# Changing a nanobody's loops against UPF0102 protein EIZ39_02500

The target is EIZ39_02500, a UPF0102 protein from Bacillota.

Target sequence: MSSVQRGRYGEDTAVRFLQDRDYLILDRNVRLLRYEVDVVAQKDNTIIFIEIKARTNEGFGKGVEYVTVAKQKKLIRTACLYLKQHSLEHYLIRFDVISITLDSTNGTAKKIEHYINAFEVG

Starting nanobody: DVQLVESGGGLVNPGGSLRLSCAASGRTFSRKLMGWFRQAPGKEREFVVAIMPGGTKLDAVSLEGRFTISRDNAKNTVYLQINSLRPEDTAVYYCASMREINLSKYDKPSAYDYWGQGTLVTVSS

Computed backbone of the complex, before any changes:
Amino acid sequence: MSSVQRGRYGEDTAVRFLQDRDYLILDRNVRLLRYEVDVVAQKDNTIIFIEIKARTNEGFGKGVEYVTVAKQKKLIRTACLYLKQHSLEHYLIRFDVISITLDSTNGTAKKIEHYINAFEVG
Amino acid sequence: DVQLVESGGGLVNPGGSLRLSCAASGRTFSRKLMGWFRQAPGKEREFVVAIMPGGTKLDAVSLEGRFTISRDNAKNTVYLQINSLRPEDTAVYYCASMREINLSKYDKPSAYDYWGQGTLVTVSS
């Protein structure tokens, strides 16, 4: 499975996972301010900006990796612009990470971890 | 597999109002972004307004709030209320929907996968 195919499979897997949990998918692969948000979703009064990480390595524990302060600032600016462009300023904002561990032999999802509020706005 | 059928078009005097309806088939209507477009003679299809599943409205700025969208999920129906009609509002009006929501392109016809046949609105001059 190519890196492009793994990325697409990971994104599709994450989207199905979210839809099964009553998230409404609003957008994918949003490019703003030279930054890309993998998935934008809504649940209740919250717009969630989601980064998807798909990997085949089982040697690591949990799939959550820290997000640098610089990246956090860029994501917050990107999220605010997105909300303004779509008249969604009245919604709450949340940033999540979905980590997908792929089976190294067949490339299918072995484990899916959803890290809600992976970093705080502030 | 969504079928959309518009109704409510007709001839109307300037300053009048019309309410268009769009009946949708399908089990997932309540989760769909629904939009209205129009096409005047000799012009490209133009975005009018859209409504998200939760009711948030996405307006065309240039239409000055004369067009109001609403939805009734129990009846699988979306409505377009057109007020203060002008001759330049004469067009075929289309109901449309996306297979998957793409909010970045809510105002682009190319982002919509399902279209009705259209209903003609004629405003007398």
């Amino acid at each position: 499975m190519s890196s492009v195919q793994r990325g697409r499979y990971g994104e599709d897997t994450a989207v199905r996972f979210l839809q099964d949990r009553d998230y409404l998918i609003l957008d994918r692969n949003v490019r703003l301010l030279r930054y890309e948000v993998d998935v934008v979703a809504q649940k209740d009064n919250t717009i969630i900006f989601i980064e998807i990480k798909a990997r085949t390595n089982e040697g690591f524990g949990k799939g959550v990796e820290y997000v640098t302060v610089a990246k956090q600032k860029k994501l917050i600016r990107t999220a605010c612009l997105y909300l303004k462009q779509h008249s969604l300023e009245h919604y709450l904002i949340r940033f999540d990470v979905i980590s997908i561990t792929l089976d190294s032999t067949n490339g299918t999802a072995k484990k899916i971890e959803h890290y809600i509020n992976a970093f705080e706005v502030g | 597999d969504v079928q959309l059928v518009e109704s409510g078009g007709g001839l109307v005097n300037p300053g009048g109002s019309l309410r268009l309806s769009c009946a949708a088939s399908g089990r997932t209507f309540s989760r769909k972004l629904m939009g209205w477009f129009r096409q005047a003679p000799g012009k490209e299809r133009e975005f009018v307004v859209a409504i998200m599943p939760g009711g948030t409205k996405l307006d065309a700025v240039s239409l000055e709030g004369r067009f109001t969208i609403s939805r009734d999920n129990a009846k699988n129906t979306v409505y377009l209320q057109i007020n203060s009609l002008r001759p330049e509002d004469t067009a075929v009006y289309y109901c449309a929907s996306m297979r998957e929501i793409n909010l970045s392109k809510y105002d682009k016809p190319s982002a919509y996968d399902y279209w009705g046949q259209g209903t003609l609105v004629t405003v007398s001059s």

The site has two neighbouring parts. A strand region of the target supplies Leu24, Leu26, Asp27, Arg28 and Gln42. A helix supplies Tyr82, Gln85 and His86, then runs into a loop carrying Ser87, Leu88 and Tyr91. The nanobody meets this surface with its CDR2 and CDR3 loops.

Numbering is sequential along each chain and follows no antibody scheme. All structures and binding outcomes here are computed rather than measured. Each step modifies the running best, initially the starting nanobody.

## Step 1: p.Leu103Trp

The predicted outcome of p.Leu103Trp for engagement of the target is a large loss. In CDR3, Leu103 rests against target Leu26, Tyr82 and His86, while its backbone hydrogen-bonds to Leu26, Asp27 and His86. With tryptophan, the binder cannot be placed reliably. The double ring may be too bulky for the space between strand and helix, and leucine stays.

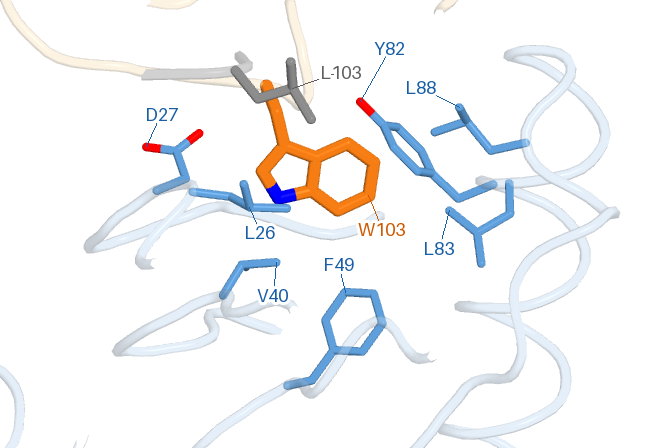
The p.Leu103Trp change near target Leu26, Asp27 and Tyr82, with the old side chain gray, the new one orange and target residues blue. Each close-up shows one of several predicted models, with close polar atoms joined by dashes; the text counts only contacts that most of the models share.

## Step 2: p.Leu103Asn

Versus the running best, the p.Leu103Asn variant is predicted to be much the weaker binder. Again, no dependable bound arrangement emerges. Asparagine is close to leucine in size but polar, which suggests that the spot beside target Leu26 also needs hydrophobic character. The change is dropped.

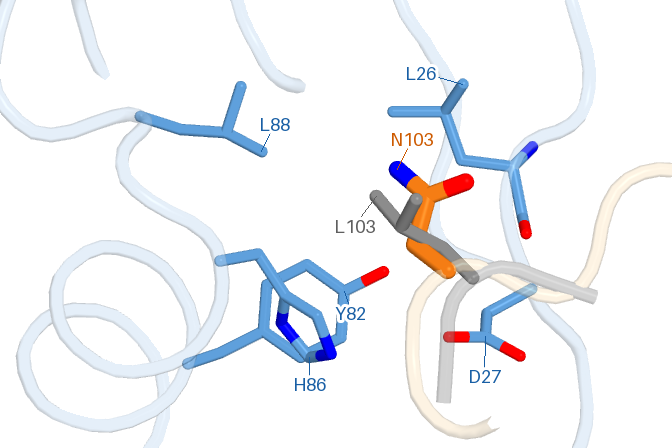
The p.Leu103Asn variant laid onto the earlier design's pose, near target Leu26, Tyr82 and His86.

## Step 3: p.Thr56Phe

Should p.Thr56Phe be adopted, the target is expected to be held far more weakly. Thr56 in CDR2 only grazes target Ser87, Leu88, His90 and Tyr91, and phenylalanine leaves the complex too uncertain to read. A rigid ring may not fit against this loop. The starting design remains the running best.

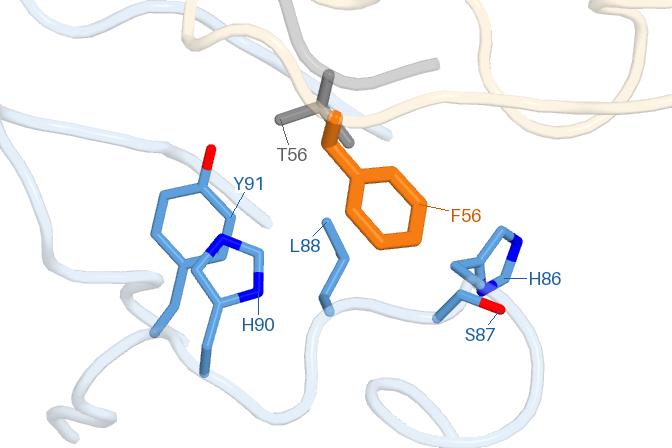
The p.Thr56Phe change beside target Ser87, Leu88, His90 and Tyr91.

## Step 4: p.Tyr106Arg

Given p.Tyr106Arg, predicted binding to the target rises sharply. Tyr106 in CDR3 lies against target His86, whereas arginine hydrogen-bonds to His86 and to the backbone of target Gln85. Its long, flexible side chain ends in several donors, which plausibly suit the exposed carbonyls at a helix end. Although binder Leu103 loses its packing against target Tyr82, this variant becomes the running best.

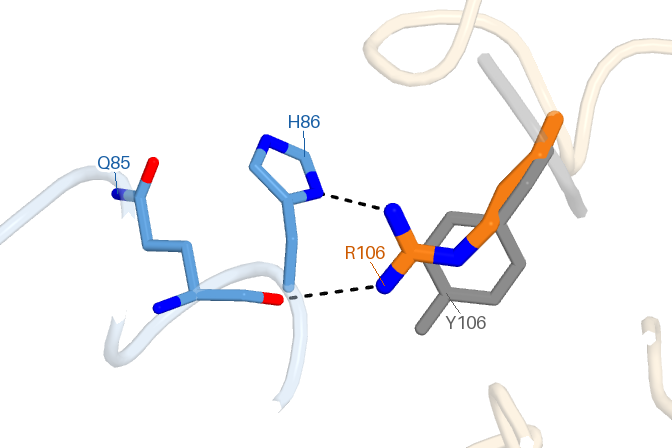
The p.Tyr106Arg change beside target Gln85 and His86.

## Step 5: p.Gly54Phe, p.Thr56Ile and p.Lys57Thr

Here p.Gly54Phe, p.Thr56Ile and p.Lys57Thr are examined together. Modelled binding is enhanced by these CDR2 changes. Binder Gly54 has no stable contact, but Phe54 reaches target Leu24, Leu26, Gln42, Leu88 and Tyr91. Binder Thr56 rests on target Ser87 in the running best, and Ile56 adds Leu88 and Tyr91. Binder position 57 only brushes Ser87, before and after.

Covering the target's leucine-rich patch is a likely source of the gain, though no single change can be credited. All three are carried forward.

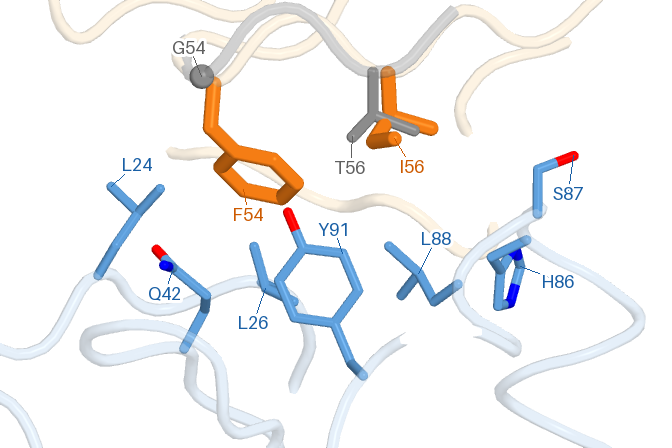
The p.Gly54Phe and p.Thr56Ile changes among target Leu24, Leu26, Gln42, Ser87, Leu88 and Tyr91.

## Step 6: p.Pro53Phe

The p.Pro53Phe variant is predicted to bind the target far worse. Pro53 in CDR2 sits against target Leu24, while phenylalanine finds no lasting contact. Its binder neighbour Phe54 also loses target Leu26, Leu88 and Tyr91. Proline restricts the backbone and may hold the loop in the shape that presents Phe54. It is retained.

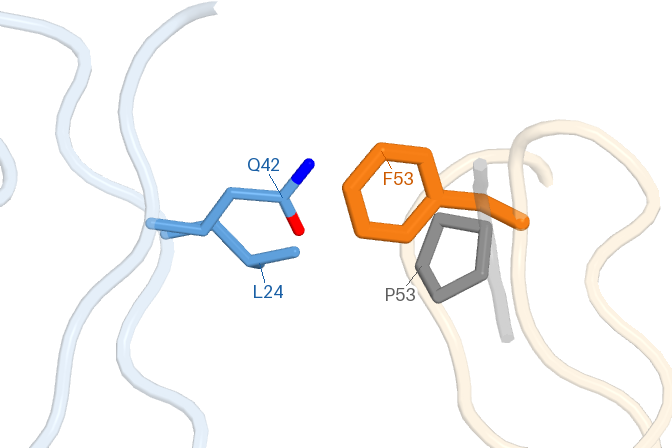
The p.Pro53Phe change near target Leu24 and Gln42.

## Step 7: p.Leu103Asn

The computed outcome of p.Leu103Asn, now made in the updated running best, is a large loss. Binder Leu103 still contacts target Leu26, Asp27 and His86, and with asparagine no trustworthy complex is obtained. The gains elsewhere apparently cannot offset a polar residue here, so the change is rejected.

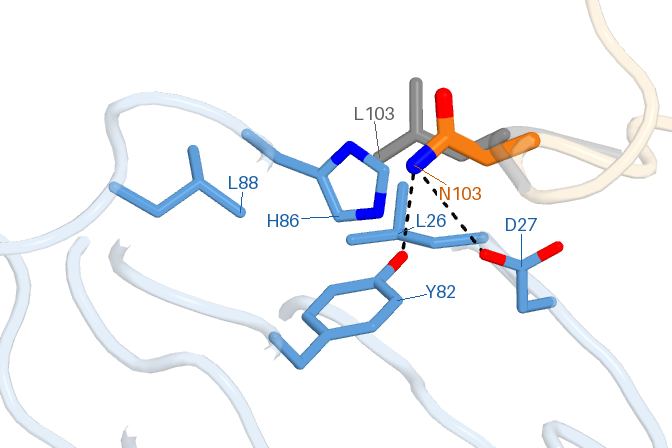
The p.Leu103Asn change near target Leu26, Asp27 and His86.

## Step 8: p.Leu103Ala

Versus the running best, the p.Leu103Ala variant is expected to be a far weaker binder. Alanine keeps the backbone hydrogen bonds to target Leu26 and Asp27 but gives up the packing against Leu26 and His86. This separates the residue's two roles and suggests that backbone bonding cannot make up for a side chain too short to fill the space. Leucine stays.

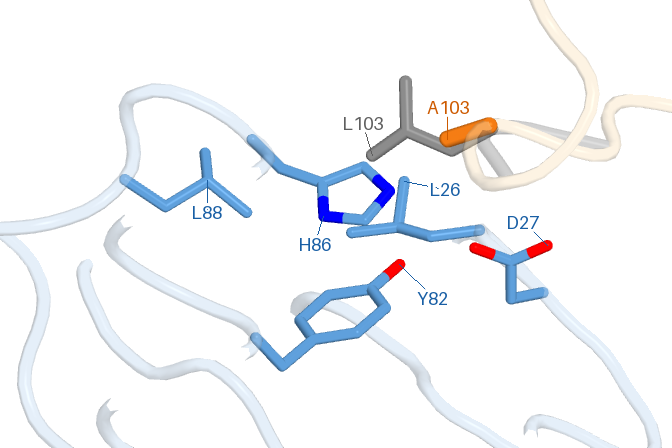
The p.Leu103Ala change beside target Leu26, Asp27 and His86.

## Step 9: p.Leu58Thr

Should p.Leu58Thr be adopted, the target is predicted to be held more weakly. Leu58 in CDR2 leans on target His86, which the shorter threonine hardly reaches. The salt bridge from binder Glu100 to target Arg28 also disappears. Either loss could contribute, and the change is discarded.

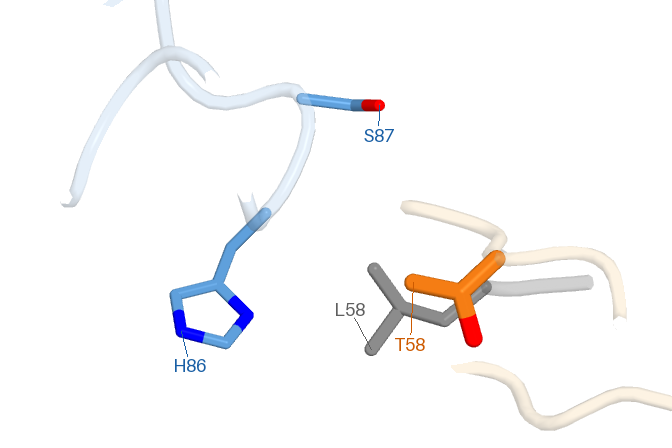
The p.Leu58Thr change beside target His86 and Ser87.

## Step 10: p.Arg106Tyr

Given p.Arg106Tyr, modelled binding drops steeply. The restored tyrosine lies against target His86 but lacks arginine's hydrogen bonds to Gln85 and His86. A backbone hydrogen bond gained between binder Leu103 and target His86 evidently does not compensate. This supports the reading of step 4, and arginine is kept.

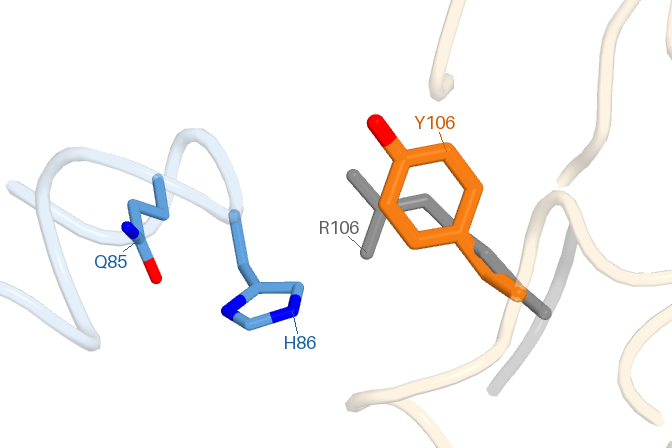
The p.Arg106Tyr change near target Gln85 and His86.

## Step 11: p.Met52Gln, p.Ile56Thr and p.Arg106Tyr

Here p.Met52Gln, p.Ile56Thr and p.Arg106Tyr are examined together. Predicted binding is diminished by them. Binder position 52 trades packing against target Leu26 for a hydrogen bond to the His86 backbone. Binder Thr56 keeps only target Ser87, and Tyr106 replaces arginine's hydrogen bonds with packing against His86. Elsewhere, binder Phe54 loses target Leu26, Leu88 and Tyr91, while binder Leu103 gains a backbone hydrogen bond to His86.

The setback is milder than with p.Arg106Tyr alone, perhaps because of glutamine's new bond, but that effect is not isolated. None of the changes is kept.

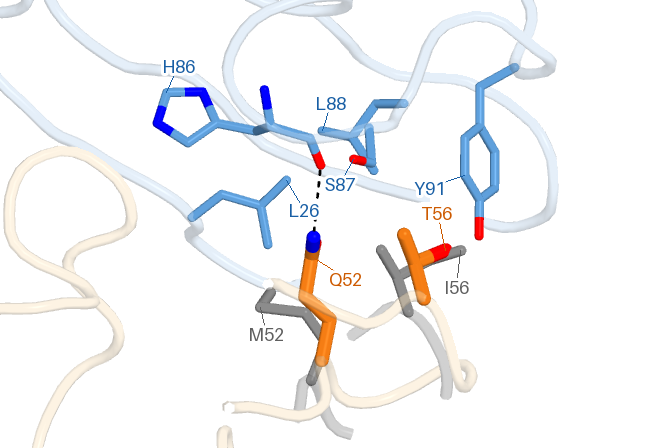
The p.Met52Gln and p.Ile56Thr changes among target Leu26, His86, Ser87, Leu88 and Tyr91.

## Step 12: p.Pro53Leu, p.Leu58Phe and p.Asn102Val

The variant with p.Pro53Leu, p.Leu58Phe and p.Asn102Val is computed to bind far worse. Beforehand, binder Pro53 and Leu58 rest on target Leu24 and His86 respectively, and Asn102 in CDR3 skims target Leu26 and Asp27. Afterwards, the binder has no reliable placement. Step 6 makes the missing proline a suspect, though the other changes may contribute. All are dropped.

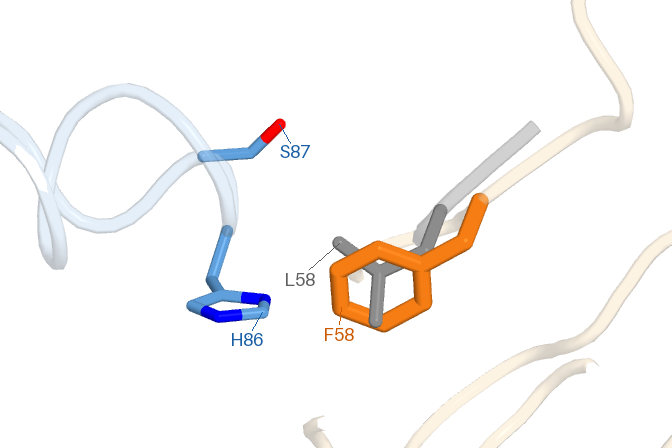
The p.Leu58Phe change beside target His86 and Ser87.

## Step 13: p.Met52Leu

The predicted outcome of p.Met52Leu for engagement of the target is an improvement. Met52 in CDR2 lies against target Leu26, whereas leucine makes only glancing contact with Leu26 and Leu88, so the contacts do not explain the gain. A less flexible hydrophobic side chain might steady the loop. This variant becomes the running best.

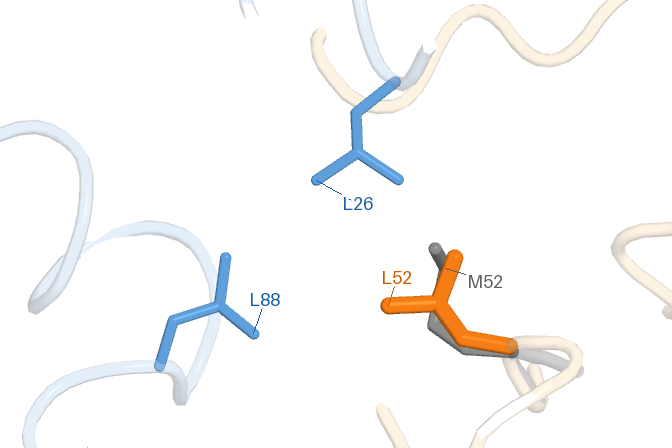
The p.Met52Leu change near target Leu26 and Leu88.

## Step 14: p.Pro53Ile

Versus the running best, the p.Pro53Ile variant is predicted to bind much more weakly. Isoleucine loses proline's contact with target Leu24. Binder Phe54 also parts from target Leu88, and binder Ile56 from target Ser87. As in step 6, the effects spread along CDR2, suggesting that hydrophobicity cannot substitute for proline's geometry. Proline stays.

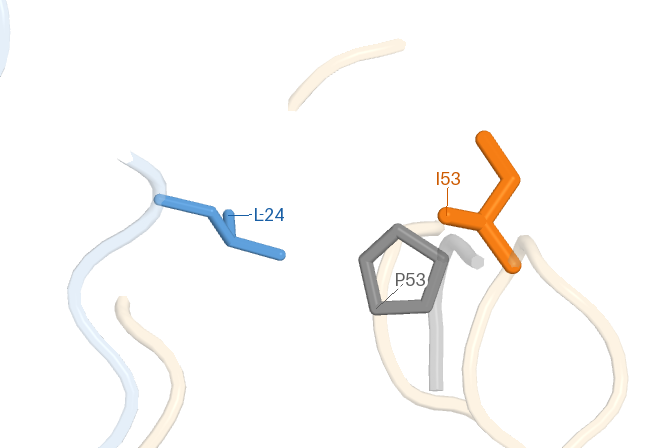
The p.Pro53Ile change near target Leu24.

## Step 15: p.Leu58Tyr

Should p.Leu58Tyr be adopted, the target is expected to be held about equally tightly. Tyrosine preserves the packing against target His86 and adds a hydrogen bond to its backbone, while binder Arg31 gains contact with target Leu24. However, binder Ile56 loses target Ser87 and Tyr91, and binder Arg106 loses its bond to target Gln85. The gains and losses may cancel, and the running best keeps leucine.

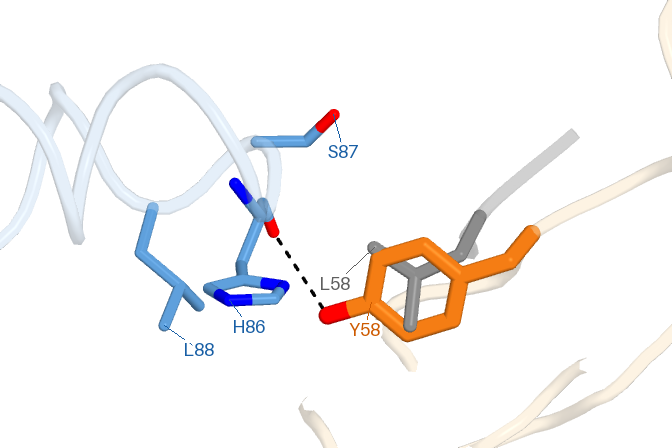
The p.Leu58Tyr change beside target His86, Ser87 and Leu88.

## The overall best and what this target wants

The overall best comes from step 13 and carries p.Met52Leu, p.Gly54Phe, p.Thr56Ile, p.Lys57Thr and p.Tyr106Arg. It is predicted to bind far better than the starting nanobody, and its interface is modelled with confidence.

Final sequence: DVQLVESGGGLVNPGGSLRLSCAASGRTFSRKLMGWFRQAPGKEREFVVAILPFGITLDAVSLEGRFTISRDNAKNTVYLQINSLRPEDTAVYYCASMREINLSKRDKPSAYDYWGQGTLVTVSS

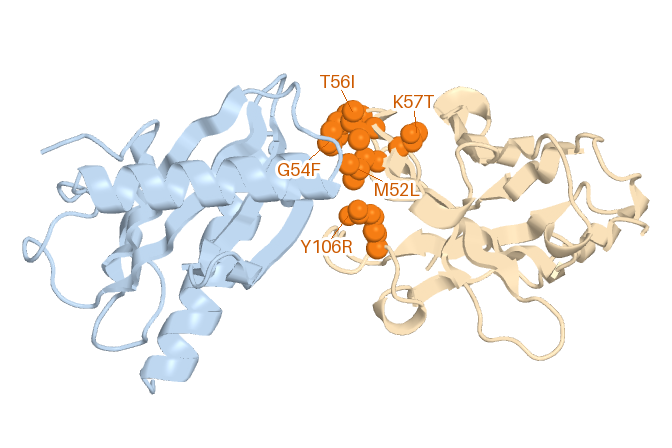
The whole final complex, with the target pale blue, the binder pale orange and side chains that differ from the start as orange spheres.

The predictions favor hydrophobic cover over target Leu24, Leu26, Leu88 and Tyr91. Binder Phe54 and Ile56, introduced together, provide it alongside Pro53, Ile101 and Leu103. Hydrogen bonds flank this patch: binder Leu103 pairs its backbone with target Leu26, binder Leu103 and Ser104 engage target Asp27, and binder Arg106 reaches target Gln85 and His86.

On the binder, the favored choices are leucine at 103, proline at 53 and arginine at 106. Position 58 does best with a side chain long enough to lie against target His86, such as leucine or tyrosine. Position 52 prefers leucine to methionine, for unclear reasons.

The predictions argue against much bulkier, much smaller or polar residues at 103, replacing the proline at 53, phenylalanine at 56, threonine at 58 and tyrosine at 106.